Side-chain changes in a nanobody against an anti-anti-sigma factor

The starting design was a 126-residue nanobody, modelled with its CDR2 and CDR3 loops resting on a mostly helical surface of the anti-anti-sigma factor from Actinophytocola algeriensis. Every structure and binding outcome described here came from computation, and none was measured.

Target sequence: MGEVDLTTAPLLSAQLELAEAVVVPPAPVILDLTRVTFFESAGVNVLLDHHGRCTELGTRLQVVGSRSVTRVLALVGVDKVIQVVSSQPGPPSESPSLA

Starting nanobody: EVQLQASGGGLVQAGGSLRLSCAASGRGFSAYDMAWFRQAPGKEREFVTAISGYLGITSYTDSVKGRFTISRDNAKNTVYLEMNSLKPEDTAVYYCATRKFDLMKPLDNLNNYDYWGQGTQVTVSS

In silico complex, binder last:
């Protein structure tokens, strides 16, 4: 999944709902966006909606993203609300990505 | 369910200042976009300013930029509108409105707001 936009945001929401259903608080829900190249307003809505849901569950949302996605999230201020960590996708042969 | 209570209106001379308050009931205030709209006699209700939930993103209609400031206090469940350099054209009933945070919906569209306060009259004399 290279883009998070209006068309793909429901897929992201569905992934988060599944993780939330099985999380054992206080363990965080960790979302891996390291393969995402573009991240738009629809994606920000999903992140903040699920931040609220994680808080209600007694846990927290943590996002791992590429440098470009992490920069976008910081520019809009998401990192002041949600823990955002920068990471790189693993090499194809040693550390297969989730994408 | 959110209930809104607006206050702080009154009569003021041109060039004067007023501070409006809008107190919100309910839980999760930080997750709500808050807005002020106004309606002058014989005109449609129009957008004045808004502040987003979570991120605190602000928007202002052009005619109030530099004169009006929106802010929020999440601990008090209250949004404020500081109005400076008031003009007779600012005379209106001011309404606060709210909705769940949503970056996909324009902040300035009255049809995107689900809960409305009763309004407070602001009258600016020349």
């Amino acid at each position: 999944m290279g883009e998070v936009d209006l068309t793909t945001a429901p897929l992201l929401s569905a992934q988060l709902e599944l993780a939330e259903a099985v999380v054992v608080p206080p363990a965080p829900v960790i979302l891996d966006l390291t393969r995402v190249t573009f991240f738009e307003s629809a994606g920000v809505n999903v992140l903040l909606d699920h931040h609220g849901r994680c808080t209600e569950l007694g846990t927290r949302l943590q996002v791992v993203g590429s440098r470009s996605v992490t920069r976008v999230l910081a520019l809009v201020g998401v990192d002041k609300v949600i823990q955002v960590v920068s990471s790189q996708p693993g090499p194809p042969s040693e550390s297969p990505s989730l994408a | 369910e959110v209930q809104l209570q607006a206050s702080g209106g009154g009569l003021v001379q041109a060039g004067g200042s007023l501070r409006l308050s809008c107190a919100a009931s309910g839980r999760g205030f930080s997750a709500y976009d808050m807005a002020w709209f106004r309606q002058a006699p014989g005109k449609e209700r129009e957008f004045v300013t808004a502040i987003s939930g979570y991120l605190g993103i602000t928007s202002y209609t052009d005619s109030v930029k530099g004169r009006f400031t929106i802010s929020r206090d999440n601990a008090k469940n209250t949004v404020y509108l500081e109005m400076n350099s008031l003009k007779p054209e600012d005379t209106a009933v001011y309404y606060c409105a709210t909705r769940k945070f949503d970056l996909m919906k324009p902040l300035d569209n009255l049809n995107n707001y689900d809960y409305w306060g009763q309004g407070t009259q602001v009258t600016v004399s020349s």

Residues are numbered sequentially along each chain, not by an antibody scheme. In CDR2, Tyr54 lay against target Leu48 and His51, and Leu55 against target Leu48 and Val78. In CDR3, Phe101 touched target Asn45 and Leu48, while Asp102 and the backbone of Leu103 both hydrogen-bonded to target Asn45. Leu103 also met target Val44, and Met104 covered target Leu6, Ser41 and Ala42. Each round changed the nanobody of the current lead, initially this design, and was compared with that lead.

Round 1. D102S+L103S altered the two CDR3 residues that hydrogen-bonded to target Asn45, of which Leu103 also touched target Val44. Predicted binding was greatly reduced, and the variant could not be placed reliably. Serine is shorter than either original residue, so the pair may have weakened both a polar anchor and a hydrophobic contact.

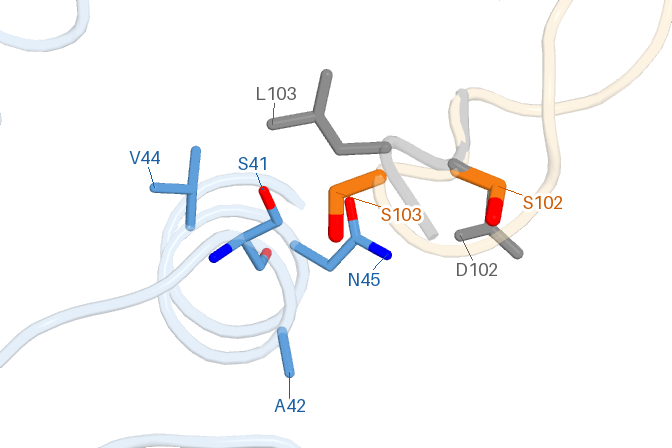
L103S and D102S, overlaid on the earlier pose near target Ser41, Val44 and Asn45, with old side chains gray, new ones orange and target residues blue. Here and below, any dashes link polar atoms that lie close in one sampled model; the text counts only contacts that most of the models share.

Round 2. L55K+F101I+D102T replaced two residues flanking target Leu48, along with the aspartate bonded to target Asn45. The combination was computed to be highly unfavorable and gave no dependable binding mode. Lysine plausibly suited the nonpolar surface of target Leu48 and Val78 poorly, although the two CDR3 changes could have mattered as much.

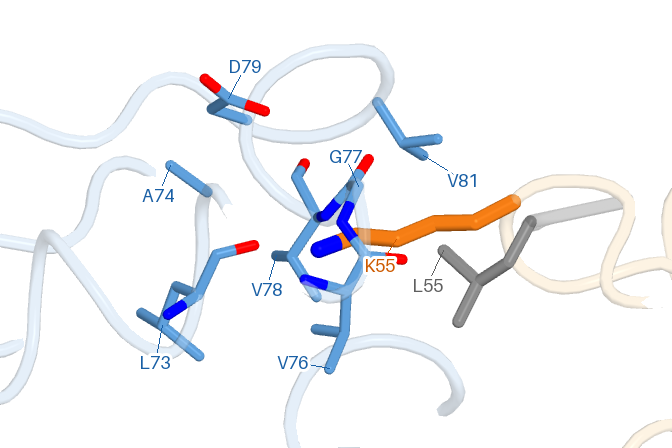
L55K, overlaid on the earlier pose near target Val76, Gly77, Val78 and Val81.

Round 3. Y54R+F101I+D102G removed both aromatic rings touching target Leu48 and the side chain bonded to target Asn45. A large predicted loss followed, with the nanobody's position left uncertain. Glycine has no side chain to form that bond and makes a loop more flexible, which may have compounded the loss of the rings.

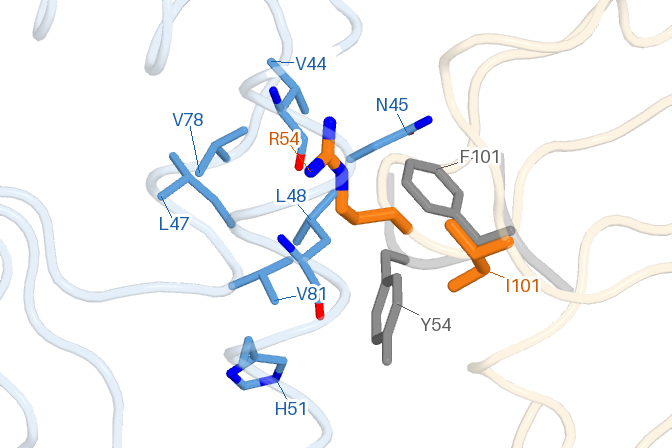
Y54R and F101I, overlaid on the earlier pose near target Asn45, Leu48 and His51.

Round 4. Y54R+L55I+F101L changed all three nanobody residues surrounding target Leu48. The variant was far inferior by the score and had no convincing placement. Asp102 was intact, so its presence was evidently not enough when the hydrophobic cluster was reshaped and given a charge.

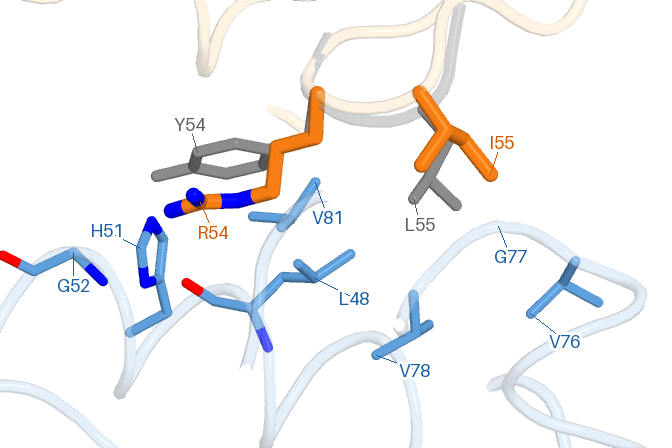
L55I and Y54R, overlaid on the earlier pose near target Leu48, His51 and Val78.

Round 5. L103I+M104L exchanged the CDR3 residues lying over target Val44 and over target Leu6, Ser41 and Ala42. Predicted binding was improved, and the variant became the current lead. Ile103 kept the Val44 contact and the backbone bond to Asn45 while adding target Ser41. Leu104 held Ser41 and Ala42 but no longer reached Leu6. Elsewhere, nanobody Lys100 formed a salt bridge with target Asp49. Branched, less flexible side chains may have seated the loop better, but neither change could be credited alone.

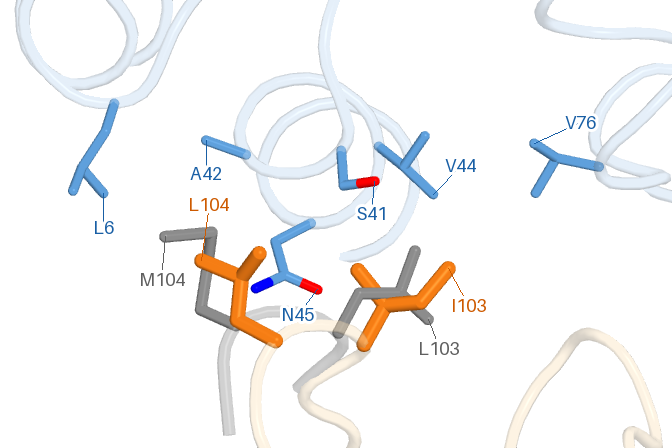
M104L and L103I beside target Leu6, Ser41, Ala42, Val44 and Asn45.

Round 6. D33T+Y54W+G56D involved Asp33 in CDR1 and Gly56 in CDR2, neither in steady contact with the target. It also replaced Tyr54, which in the current lead touched target Leu48 and His51 and hydrogen-bonded to the Leu48 backbone. The set was predicted to be advantageous, and all three changes were carried forward. Trp54 gave up the hydrogen bond but extended its contacts to target Gly52, whose lack of a side chain leaves room for a broad ring. That was the likeliest source of the gain, though Thr33 and Asp56, which made no lasting target contact, may have acted indirectly.

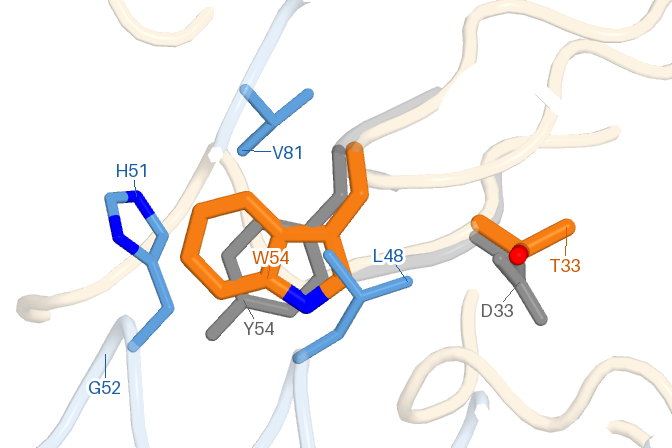
Y54W and D33T, with target Leu48, His51, Gly52 and Val81.

Round 7. D102S+I103T changed the aspartate bonded to target Asn45 and the isoleucine resting on target Ser41 and Val44. The pair was predicted to be severely damaging, and no reliable complex emerged. Threonine retains isoleucine's branching but is smaller and polar, so, as in round 1, lost hydrophobic contact may have added to the loss of the carboxylate.

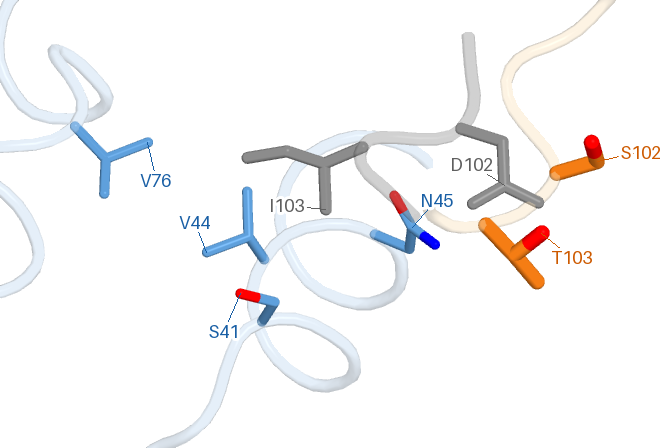
I103T and D102S, overlaid on the earlier pose near target Ser41, Val44 and Asn45.

Round 8. F101D+D102W+L104I altered the CDR3 residues contacting, in turn, target Leu48, Asn45, and Ser41 with Ala42. The result was a steep predicted loss, without a trustworthy pose. An acid now stood where a ring had met leucine, and a bulky ring where an acid had met asparagine. Either mismatch could have masked the effect of the conservative L104I.

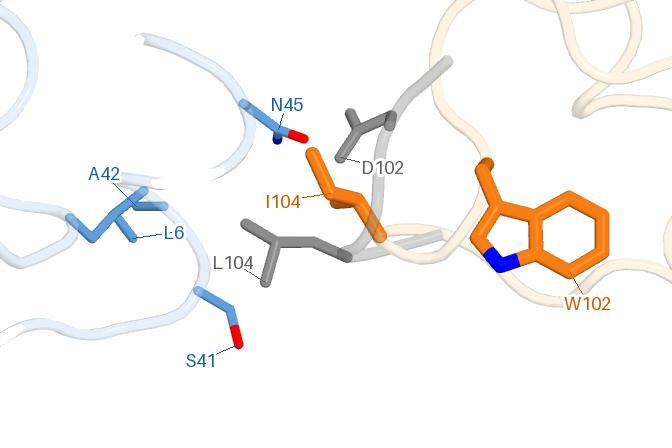
L104I and D102W, overlaid on the earlier pose near target Ser41, Ala42 and Asn45.

Round 9. W54K+D102S replaced the ring spanning target Leu48, His51 and Gly52 and the aspartate paired with target Asn45. Predicted binding was sharply reduced, and the docking became uncertain. A thin, charged lysine probably could not cover the same helix surface, though D102S prevented a clean attribution.

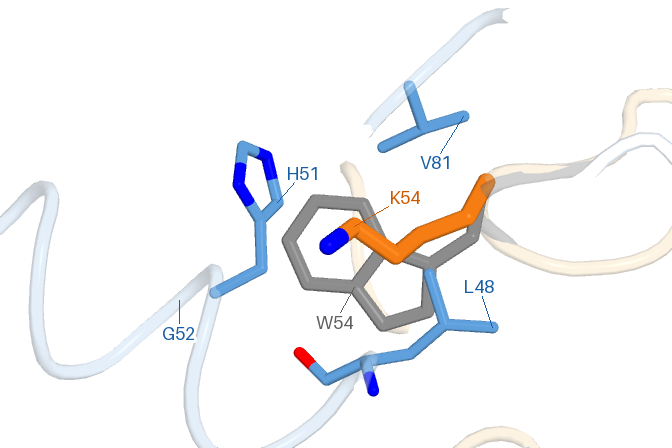
W54K, overlaid on the earlier pose near target Leu48, His51 and Gly52.

Round 10. W54M+I103T changed the tryptophan on target Leu48, His51 and Gly52 and the isoleucine on target Ser41 and Val44. By the score this variant was far inferior, and its placement was unresolved. Both changes shrank a hydrophobic side chain, which suggested that these contacts mattered even with Asp102 retained.

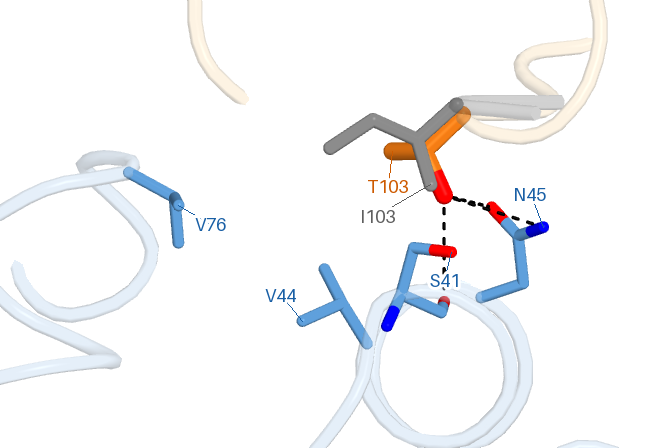
I103T beside target Ser41, Val44, Asn45 and Val76.

Round 11. L55F+F101Y enlarged two residues whose only target contact in the current lead was Leu48. The pair was computed to be unfavorable, though the nanobody still docked. Both new rings touched Leu48, Phe55 also reached target Gly77 and Val81, and Trp54 picked up Val81. In CDR3, however, Leu104 lost target Ala42. The extra bulk may have shifted the nanobody, gaining contact at one edge at the expense of the other.

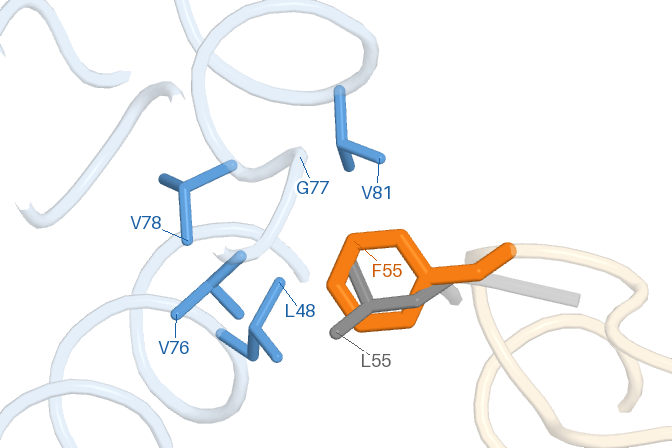
L55F beside target Leu48, Gly77, Val78 and Val81.

Round 12. W54V+D102H replaced the residue covering target Leu48, His51 and Gly52 and the one hydrogen-bonded to target Asn45. The changes were predicted to be very damaging and yielded no credible pose. Valine was probably too short to span the tryptophan's site. Histidine can form hydrogen bonds, but differs from aspartate in both shape and charge.

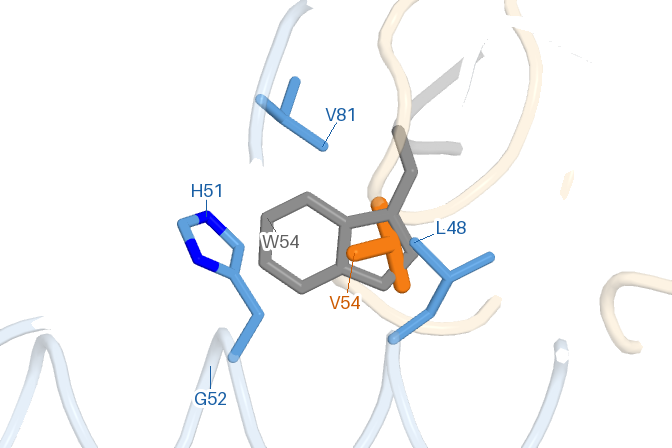
W54V beside target Leu48, His51, Gly52 and Val81.

Round 13. D102P+L104Y changed the CDR3 residues facing target Asn45 and target Ser41 and Ala42. Predicted binding was heavily reduced, with no well-defined complex. Proline lacks a hydrogen-bonding side chain and might have distorted the adjacent backbone, which also bonded to Asn45. Tyrosine may have been too large for its site.

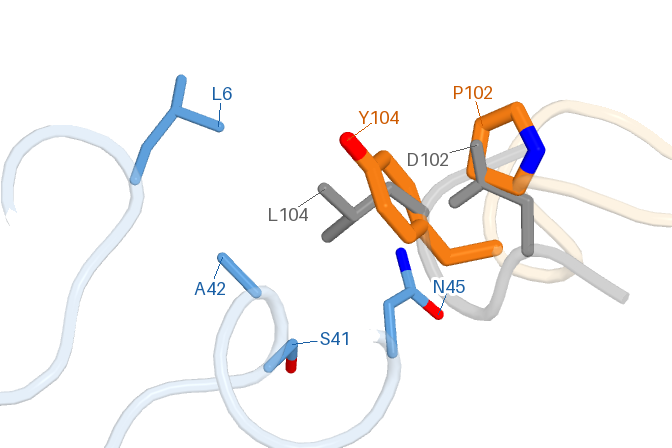
L104Y and D102P, overlaid on the earlier pose near target Ser41, Ala42 and Asn45.

Round 14. W54L+D102T+L104S altered contacts across the site, at target Leu48, His51 and Gly52, at Asn45, and at Ser41 and Ala42. This was computed to be strongly unfavorable, and the nanobody could not be positioned with confidence. The changes presumably thinned the packing at both ends while disturbing the central hydrogen bond.

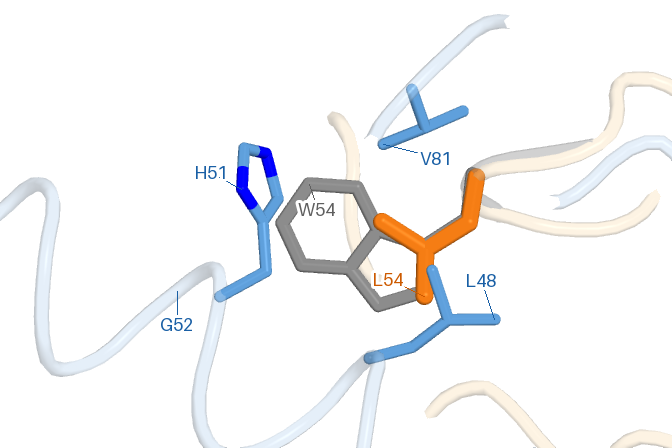
W54L, overlaid on the earlier pose near target Leu48, His51 and Gly52.

Round 15. W54Y+I103L restored two starting residues, replacing the tryptophan on target Leu48, His51 and Gly52 and the isoleucine on target Ser41 and Val44. The outcome was a predicted loss. Tyr54 regained its bond to the Leu48 backbone but missed Gly52. Leu103 matched the contacts of isoleucine, while neighboring Leu104 lost Ser41. This supported a contribution from Trp54, Ile103 or both to the earlier gains.

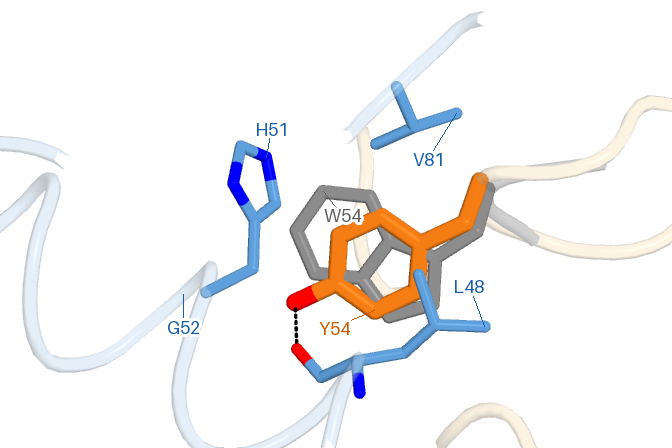
W54Y beside target Leu48, His51, Gly52 and Val81.

Round 16. W54F+I103M changed the ring over target Leu48, His51 and Gly52 and the branched residue over target Ser41 and Val44. The variant was much inferior by the score, although it remained docked. Phe54 touched Leu48 and His51, with neither tryptophan's Gly52 contact nor tyrosine's hydrogen bond. Met103 kept the existing contacts and added target Val76. The smaller ring and more flexible chain may both have been costly, but the contacts did not explain so large a drop.

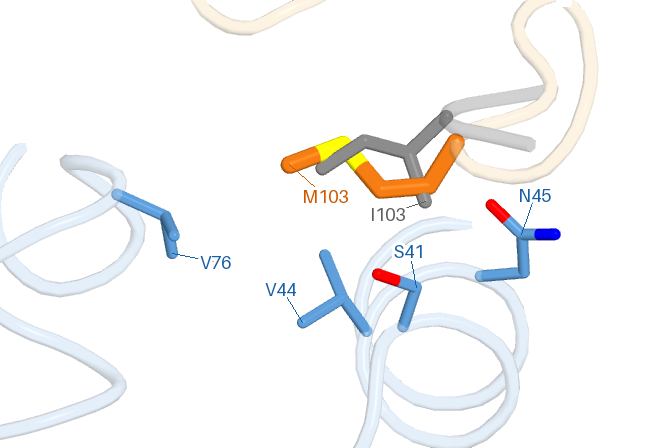
I103M beside target Ser41, Val44, Asn45 and Val76.

The best design overall was that of round 6, carrying D33T+Y54W+G56D+L103I+M104L. Its predicted binding was far better than that of the start, and its interface was modelled with moderate confidence. The Lys100 salt bridge seen in round 5 was not among its contacts.

Final nanobody: EVQLQASGGGLVQAGGSLRLSCAASGRGFSAYTMAWFRQAPGKEREFVTAISGWLDITSYTDSVKGRFTISRDNAKNTVYLEMNSLKPEDTAVYYCATRKFDILKPLDNLNNYDYWGQGTQVTVSS

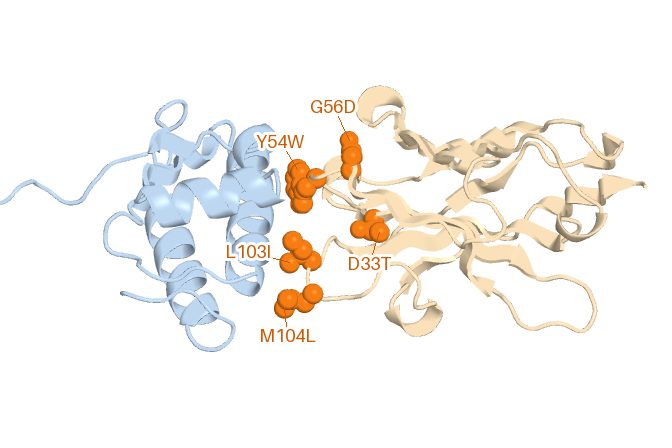
The final complex, with the target pale blue, the nanobody pale orange and side chains that differ from the start shown as orange spheres.

The predictions favored hydrophobic packing on both sides of a polar anchor at target Asn45. On one side, they preferred a broad aromatic ring at nanobody position 54, best of all tryptophan across target Leu48, His51 and Gly52, with Leu55 and Phe101 also enclosing Leu48. At the center, they favored Asp102 and the backbone of residue 103 bonded to Asn45. Every variant lacking Asp102 lost its reliable pose, although each carried other changes too. On the other side, they preferred branched aliphatic residues, with Ile103 on target Ser41 and Val44 and Leu104 on target Ser41 and Ala42.

Judged from combined changes only, the features to avoid were a non-aromatic residue at 54, a charge at 55 or 101, any replacement of Asp102, and small polar residues at 103 or 104. Reaching farther toward target Val76, Gly77 or Val81 with larger or longer side chains brought no predicted gain in the variants that did so.